Target, a toxin from Flavobacteriaceae (possibly a single domain of it): MSKYVLAQEAENDIEEIFEFGEYKFGKAQAISYLIQMEEYFVLLAENPGIGKKRNEIKEGLFSLPYVSHIIFYRILENHIRIVRVLYGGRDLVRFLK

Starting binder, a nanobody (VHH) of 118 residues: QLQLVESGGGLVQAGGSLRLSCTASGSAQEMGWFRQGPGKEREFVASIRRLLGLTYYADSVKGRFTISRDNAKNTLYLQMNSLKSEDTAVYYCAASTLAGRDNDFDHWGKGTRVTVSS

Modelled complex:
Amino acid sequence: MSKYVLAQEAENDIEEIFEFGEYKFGKAQAISYLIQMEEYFVLLAENPGIGKKRNEIKEGLFSLPYVSHIIFYRILENHIRIVRVLYGGRDLVRFLK
Amino acid sequence: QLQLVESGGGLVQAGGSLRLSCTASGSAQEMGWFRQGPGKEREFVASIRRLLGLTYYADSVKGRFTISRDNAKNTLYLQMNSLKSEDTAVYYCAASTLAGRDNDFDHWGKGTRVTVSS
């Protein structure tokens, strides 16, 4: 298994992360942050089991920290689905949707 | 089933420009252009990832070709400038619905012919 797909909510999360990073730290740093984040998506697709099981949030959910964010994903038959990318500032139960 | 339809091919003089279009029936994680010249193997030209619109180019076209997309129209473009006779080929639009380290372009258009006269 070596493929991933982004859910629409994850794409929206990433756009927000890019816009904030661009505003706060400049375009070059925001681009670099997201290029490296995509490398983590590839790593997860190649090694889906390295994340933490998050069944307490939703059945079948996994997570992996990336710098100041947390990547949430599901493992499917032939790929992973990146569900959300949320700031790691904590109250993850609130994002229980 | 993702369908890809190319347009914009034609005859152009060396040094000229041409813009190819590819309309997709849905979204993909990566889209790109390949070409096959007479008697040659199909070769990579350029691609664009959905994530951040990251682009990649073959060395032979860098600085002359620009790949872009219009997500609202599900349309991929290839702007070809400073065309050379060696750019003569059938150009194929390609797509992958999944992303990864080695993207597998499993969806292909029928191709559009570009002929560059010297």

The site combined strand and helical surfaces of the toxin. Target Lys3, Tyr4 and Val5 lay on a strand, with His79 in a nearby loop. The helices presented nonpolar residues, including Ile14, Phe18, Leu34 and Val42, among the acidic Glu11, Glu38 and Glu46.

All structures and binding changes described here were computed, and none was measured. Each step was made from the working design, the best design up to that point, and was compared with it. Residues are numbered sequentially along each chain, not by an antibody scheme.

## Step 1: L51Y

Binder Leu51, which rested against target Ile14 and Glu38, was replaced by tyrosine. The variant was predicted to bind better and became the working design. Tyr51 kept both contacts, reached target Leu6, Leu34 and Phe41, and hydrogen-bonded to the Leu34 backbone. In this background, the ring probably filled the largely nonpolar pocket more fully.

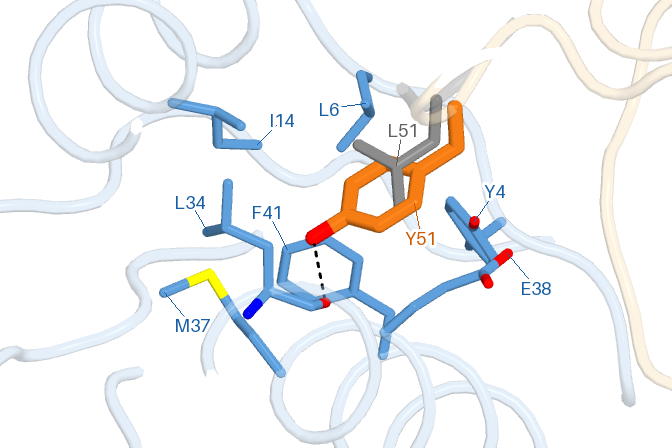
L51Y, with the old side chain in gray, the new one in orange, and target residues including Leu6, Ile14, Leu34 and Phe41 in blue. In every panel, a dashed line is a polar contact in that particular model; the text counts only contacts that most of the models share.

## Step 2: Y51N

Asparagine was next put in place of binder Tyr51, which spanned the pocket from target Leu6 to Leu34. It came out behind in the prediction, and tyrosine stayed. No reliable pose was obtained, but a short polar amide would be expected to match these nonpolar walls poorly.

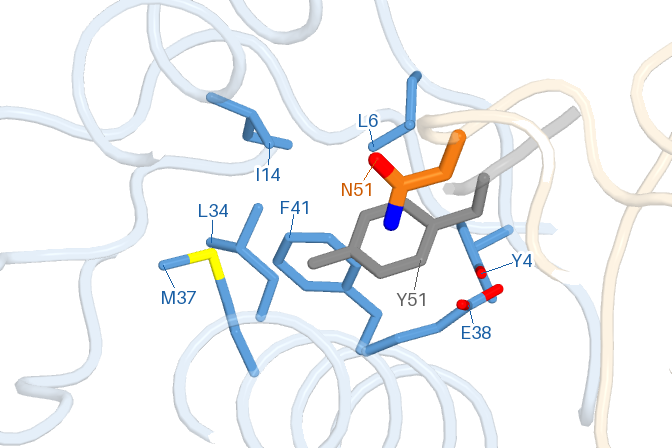
Y51N among target Leu6, Ile14, Leu34, Glu38 and Phe41.

## Step 3: D104Y

Binder Asp104, which only grazed target Lys3, became tyrosine. The substitution was predicted to be damaging and was dropped. The binder could not be placed with confidence; losing a negative charge near the lysine was one possible cause.

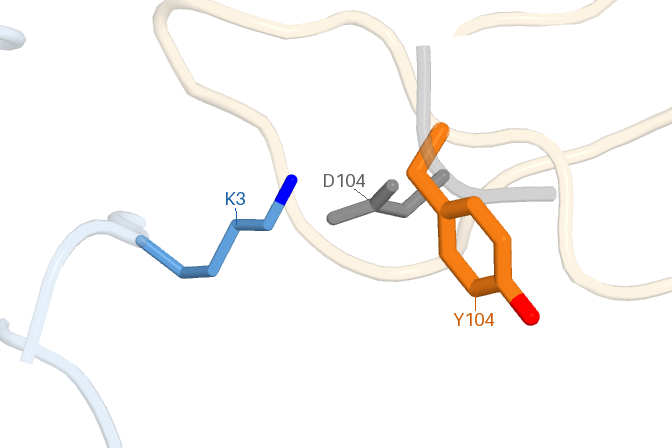
D104Y beside target Lys3.

## Step 4: L98D

Binder Leu98 lay against target Lys3 and His79 and was changed to aspartate. The variant was predicted to bind far worse and was set aside. Its pose was uncertain. Although aspartate could in principle pair with lysine, nonpolar contact with the lysine's carbon chain and the histidine ring may have mattered more.

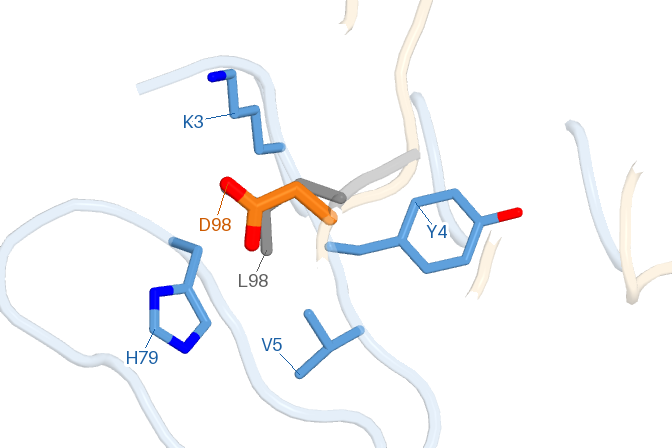
L98D with target Lys3, Tyr4, Val5 and His79.

## Step 5: A99V+G100T

Binder Ala99 touched target Tyr4 and shared a backbone-to-backbone hydrogen bond with it, while binder Gly100 brushed target Ser2, Lys3 and Tyr4. Replacing both left the variant behind in the prediction, and neither substitution was kept. No dependable structure emerged. Either β-branched side chain might have crowded the backbone pairing.

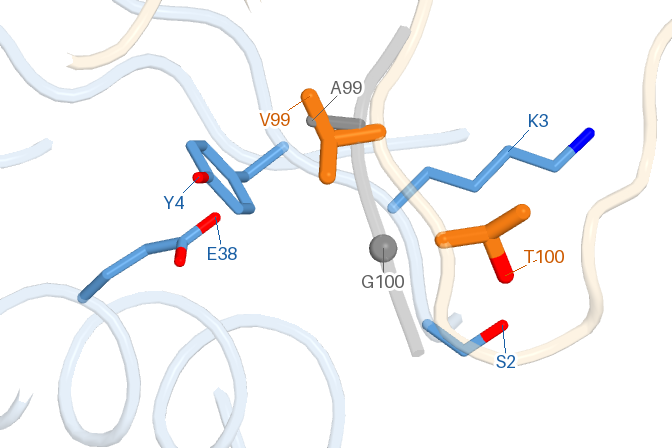
A99V+G100T near target Ser2, Lys3, Tyr4 and Glu38.

## Step 6: R50K+A99L+D102E

In the binder, Arg50 formed a salt bridge with target Glu11, Ala99 paired with target Tyr4, and Asp102 lightly touched target Lys3. The substitutions were predicted to be tolerated, without a gain, so the working design stood.

Lys50 and Leu99 preserved the earlier contacts, and Glu102 gained a backbone hydrogen bond to target Lys3. Binder Tyr51, however, lost its contacts with target Leu34 and Phe41, so gains and losses may have cancelled.

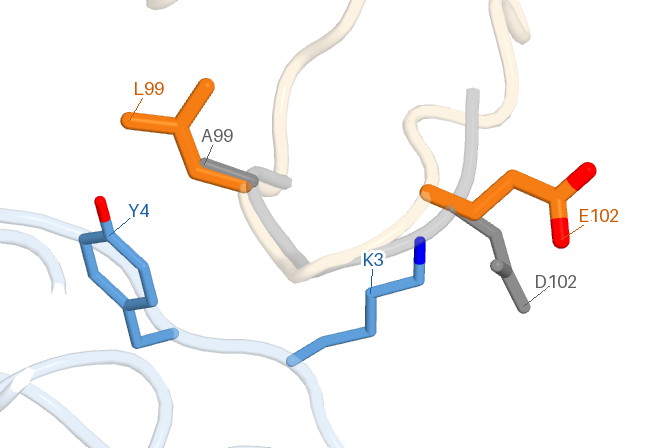
A99L and D102E beside target Lys3 and Tyr4.

## Step 7: L98N

Binder Leu98, the neighbor of target Lys3 and His79, was exchanged for asparagine. This came out far behind in the prediction, and leucine was retained. The pose was unresolved. Because a neutral amide fared much as aspartate had, the likelier cause in both was loss of the hydrophobic side chain rather than added charge.

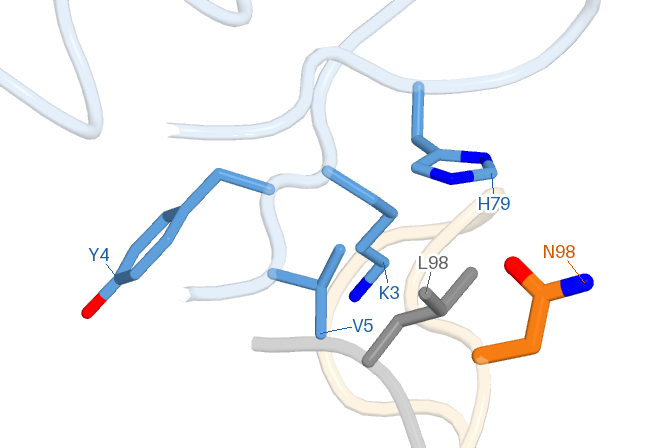
L98N, overlaid on the earlier design's pose, with target Lys3, Tyr4, Val5 and His79.

## Step 8: Y51F+L52V+L98K+R101S

Binder Tyr51 occupied the pocket, Leu52 touched target Leu34, and Leu98 met target Lys3 and His79. Binder Arg101 lay on target Val42 and formed a salt bridge with Glu46. Changing all four was predicted to be severely damaging, and the set was discarded. No trustworthy pose resulted. Loss of Leu98 was a plausible contributor, given steps 4 and 7, as was removal of the salt bridge.

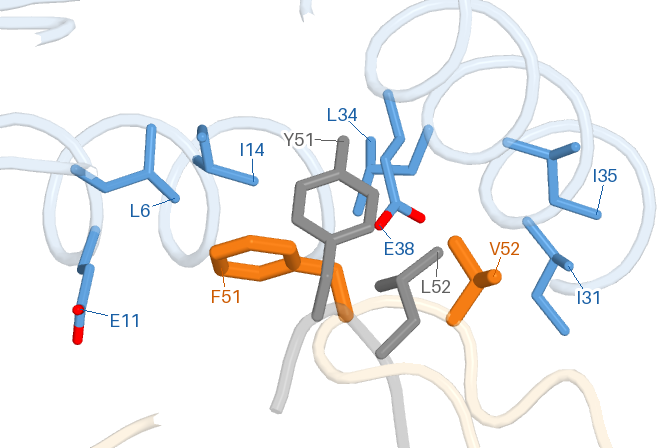
Y51F and L52V with target Leu6, Ile14, Leu34 and Glu38.

## Step 9: R49N+R101H+D102Q

Binder Arg49 and Arg101 formed salt bridges with target Glu38 and Glu46, respectively, and binder Asp102 skimmed target Lys3. With all three replaced, the design was predicted to bind far worse and was not kept. Its contacts could not be assigned, but removing two positive charges probably weakened attraction to the acidic helical face.

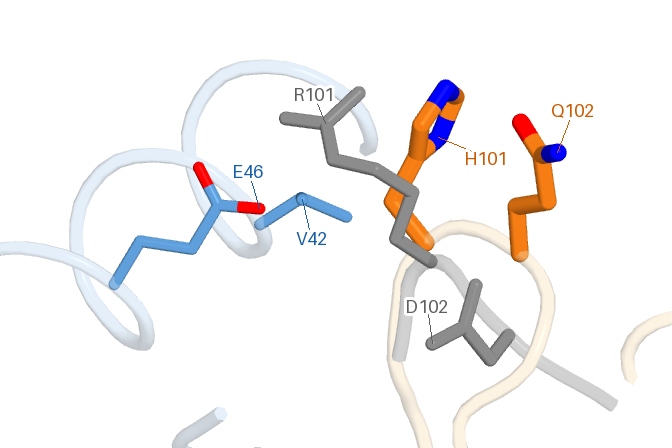
R101H and D102Q with target Val42 and Glu46.

## Step 10: L52M

Methionine replaced binder Leu52, which leaned on target Leu34. Predicted binding was essentially unchanged, and leucine remained. Met52 touched target Ile31 as well as Leu34, suggesting that either nonpolar side chain could cover this patch and that extra reach added little.

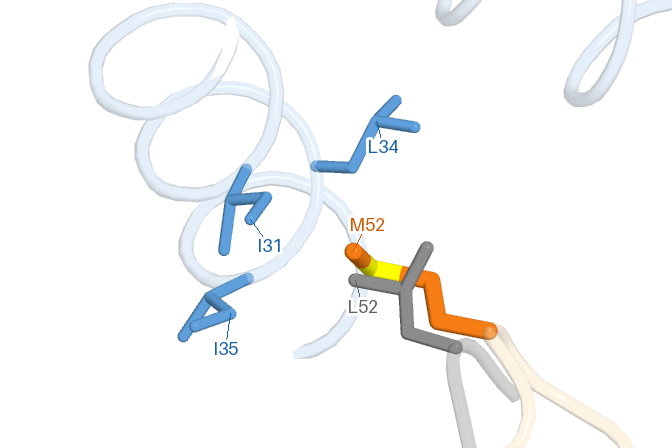
L52M beside target Ile31, Leu34 and Ile35.

## Step 11: Y51L+S96R+T97E

Binder Tyr51 filled the pocket around target Ile14, Ser96 had no persistent target contact, and Thr97 just reached target Val5. The triple variant fell far behind in the prediction and was dropped. It gave no reliable pose. Undoing step 1 may have contributed, and a bulky arginine at 96 might have disturbed the binder's loop, but the effects were not separated.

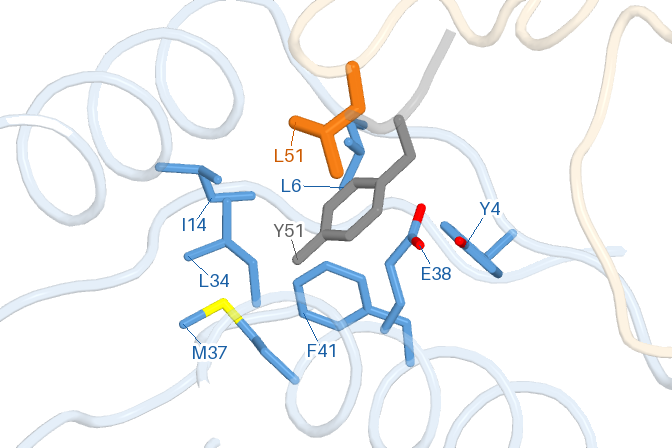
Y51L among target Leu6, Ile14, Leu34, Glu38 and Phe41.

## Step 12: R49K+T97E+A99L

Binder Arg49 was salt-bridged to target Glu38, Thr97 grazed target Val5, and Ala99 paired with target Tyr4. Together the substitutions were predicted to be advantageous, and all three entered the working design.

Lys49 kept the salt bridge, Glu97 stayed peripheral, and Leu99 maintained the backbone pairing. Binder Tyr51 exchanged target Leu34 and Phe41 for contact with Glu11 and a hydrogen bond to Glu38, while binder Leu52 gained target Glu15. A larger nonpolar surface against Tyr4, or this shift in fit, could have explained the gain.

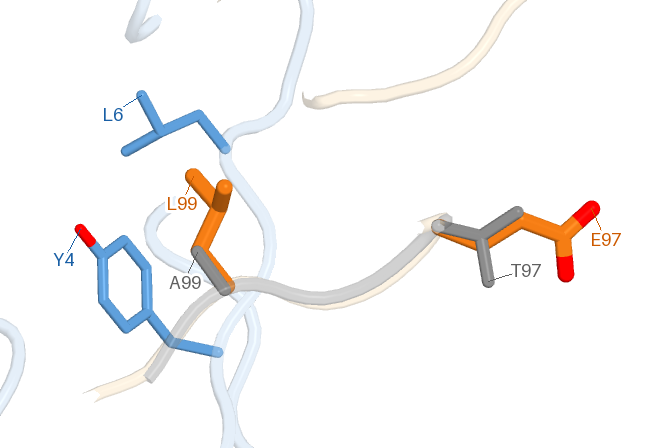
A99L and T97E with target Tyr4 and Leu6.

## Step 13: Q29Y+E97P+L98E+L99G

All four binder positions faced the target strand. Gln29 touched target Val5 and hydrogen-bonded to the Leu6 backbone, while binder Glu97, Leu98 and Leu99 lay by Val5, Lys3 and Tyr4, respectively. The variant was predicted to bind far worse, leaving the working design unchanged. Its placement was uncertain. Two leucines were lost, and proline and glycine may also have unsettled the backbone that paired with the strand.

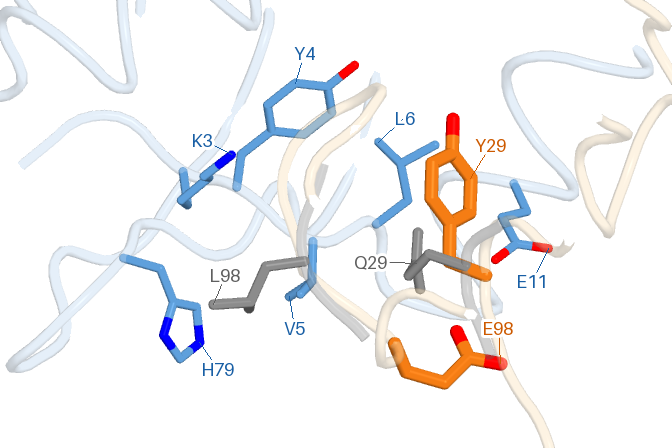
Q29Y and L98E, overlaid on the earlier design's pose, with target Lys3, Val5, Leu6, Glu11 and His79.

## Step 14: K49R+Y51L+L99A

Three binder residues reverted to their starting identities: Lys49, bridged to target Glu38; Tyr51, against target Leu6, Glu11 and Glu38; and Leu99, on target Tyr4. The combination was predicted to be strongly damaging and was not adopted.

Arg49 held the salt bridge and Ala99 the backbone bond. Leu51 touched target Ile14 and Glu38, and binder Leu52 lost target Glu15. Smaller side chains at 51 and 99 may together have loosened the packing.

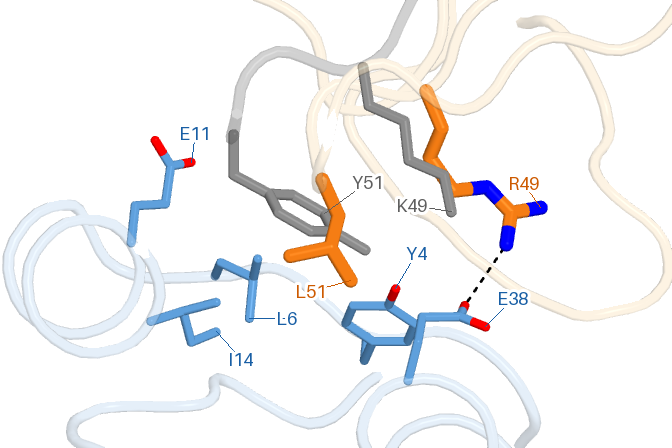
Y51L and K49R with target Leu6, Glu11, Ile14 and Glu38.

## Step 15: R50K+L52M+D102E

Binder Arg50 paired with target Glu11, Leu52 covered target Glu15, Phe18 and Leu34, and Asp102 made marginal contact with target Lys3. The variant came out about level in the prediction and was not carried forward. Lys50 retained the salt bridge, Met52 covered the same patch, and Glu102 had no lasting contact. Each substitution conserved its side chain's character, which probably explained the tolerance.

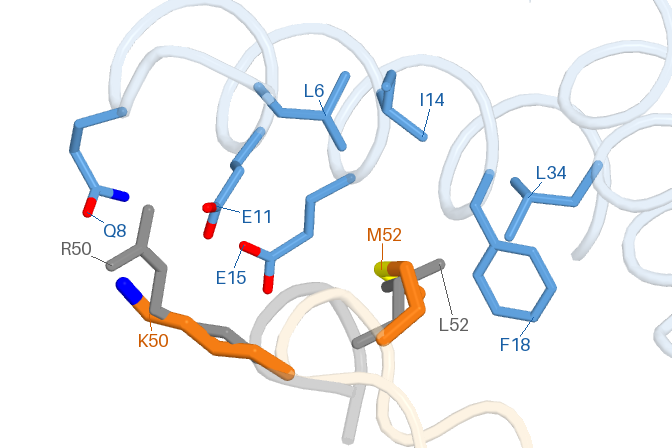
L52M and R50K with target Glu11, Glu15, Phe18 and Leu34.

## Step 16: E30I+R50K+Y51L+D102E

Binder Glu30 had no stable target contact, and Arg50 was bridged to target Glu11. Binder Tyr51 met target Leu6, Glu11 and Glu38, while Asp102 brushed target Lys3. The variant was predicted to bind far better and became the working design.

Lys50 kept the salt bridge and added a hydrogen bond to target Gln8. Leu51 settled against target Leu6, Glu11 and Ile14, and Glu102 made a backbone hydrogen bond to target Lys3. Ile30 still made no steady contact.

These contacts did not fully explain so large a gain, since R50K and D102E had appeared in neutral sets and Y51L in unfavorable ones. E30I may have acted indirectly, by reshaping a loop or removing negative charge near an acidic target, but it was never tested alone.

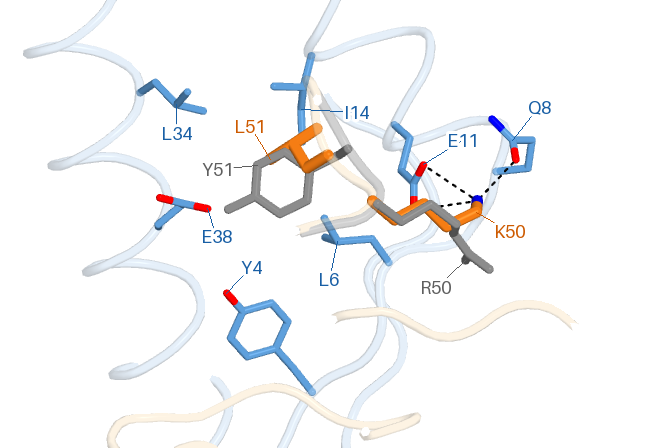
Y51L and R50K with target Leu6, Gln8, Glu11 and Ile14.

## Step 17: L51H+L52I+L98T+G100D

Binder Leu51 and Leu52 covered the surface around target Ile14 and Phe18, and Leu98 lay on target Lys3 and His79. Binder Gly100 lightly touched target Ser2, Lys3, Tyr4 and Val42. The set came out far behind in the prediction and was rejected. No pose could be trusted. Polar replacements at 51 and 98 probably cost hydrophobic contact, and aspartate may have fitted poorly at 100.

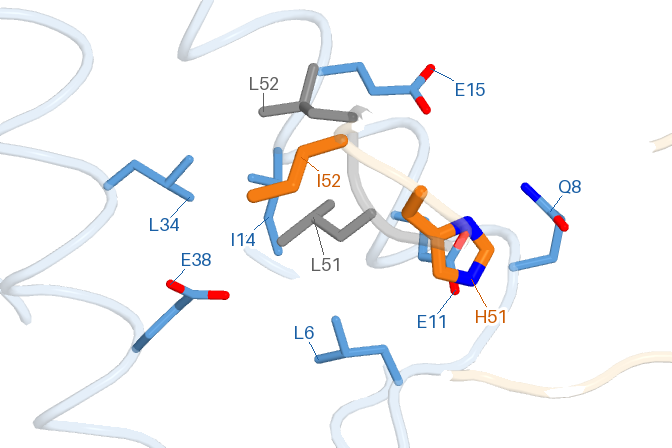
L52I and L51H, overlaid on the earlier design's pose, with target Leu6, Glu11, Ile14, Glu15 and Leu34.

## Step 18: G53L+G100A

Two binder glycines were replaced: Gly53, with no consistent target contact, and Gly100, which skimmed target Ser2, Lys3, Tyr4 and Val42. The pair came out ahead in the prediction, and both were kept.

Neither new residue added a contact, and target Lys3 lost a backbone hydrogen bond with binder Glu102 and a salt bridge with binder Asp104. The contacts therefore did not account for the gain. Replacing flexible glycines may have steadied the loops.

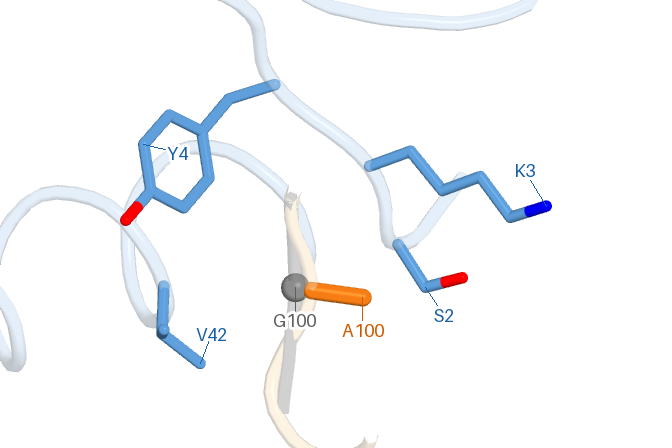
G100A near target Ser2, Lys3, Tyr4 and Val42.

## Step 19: L99A

Binder Leu99, which rested on target Tyr4 and paired with its backbone, was shortened to alanine. This was predicted to be highly damaging, so leucine stayed.

Ala99 retained both interactions, and binder Leu51 gained contact with target Glu38. However, binder Gln29 lost its hydrogen bonds to target Leu6 and Glu11, and binder Lys50 lost its bond to target Gln8. Leucine's bulk thus appeared to help seat the wider interface, although the neutral result of step 6 suggested that its benefit depended on the surrounding sequence.

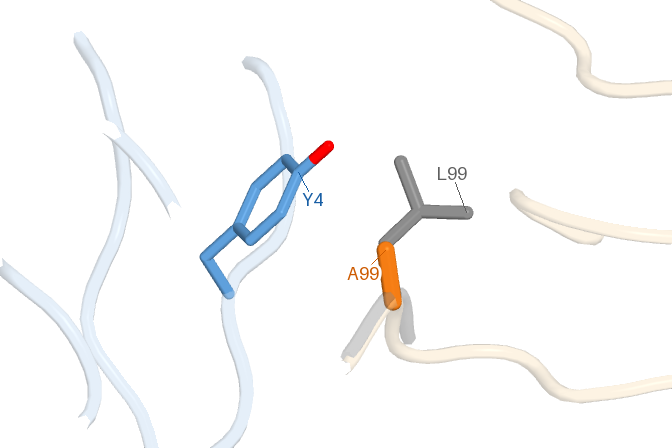
L99A beside target Tyr4.

## The final design

The best design overall was the one produced in step 18: QLQLVESGGGLVQAGGSLRLSCTASGSAQIMGWFRQGPGKEREFVASIKKLLLLTYYADSVKGRFTISRDNAKNTLYLQMNSLKSEDTAVYYCAASELLARENDFDHWGKGTRVTVSS

It carried E30I+R49K+R50K+G53L+T97E+A99L+G100A+D102E, with position 51 back at its original leucine. It was predicted to bind far better than the starting nanobody, and its interface was modelled with confidence.

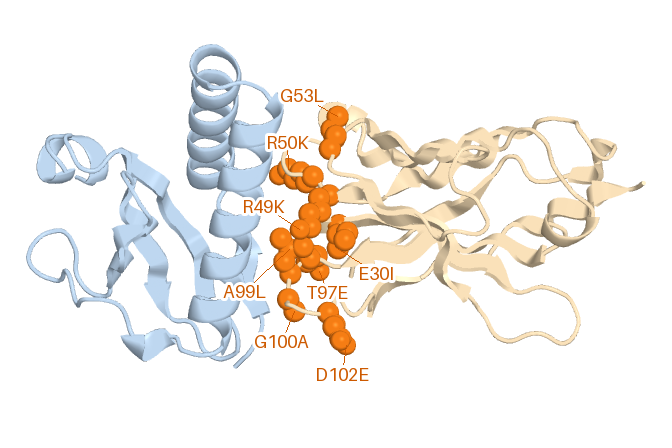
The whole final complex, with the target in pale blue, the binder in pale orange, and side chains that differ from the start as orange spheres.

## What the predictions favored

Along the target strand, the predictions favored leucines at binder positions 98 and 99, the first against target Lys3 and His79 and the second against Tyr4, with the backbones hydrogen-bonded. Single substitutions supported both choices. Binder Gln29 complemented them by touching target Val5 and hydrogen-bonding to Glu11 and the Leu6 backbone.

On the helices, they favored hydrophobic residues flanked by positive charges. Binder position 51 suited tyrosine or leucine, depending on background, and position 52 accepted leucine or methionine over target Phe18 and Leu34, with binder Leu54 also meeting Leu34. Binder Lys49, Lys50 and Arg101 paired with target Glu38, Glu11, and both Glu39 and Glu46, respectively. Binder Ile30, Leu53 and Ala100 made little or no contact and were favored only as parts of combinations.

The predictions argued against polar or charged residues at binder position 98, asparagine at 51, tyrosine at 104, and shrinking Leu99 to alanine. On the weaker evidence of combined substitutions, they also disfavored β-branched residues at 99 and 100 together, and removal of the positive charges facing the target's glutamates.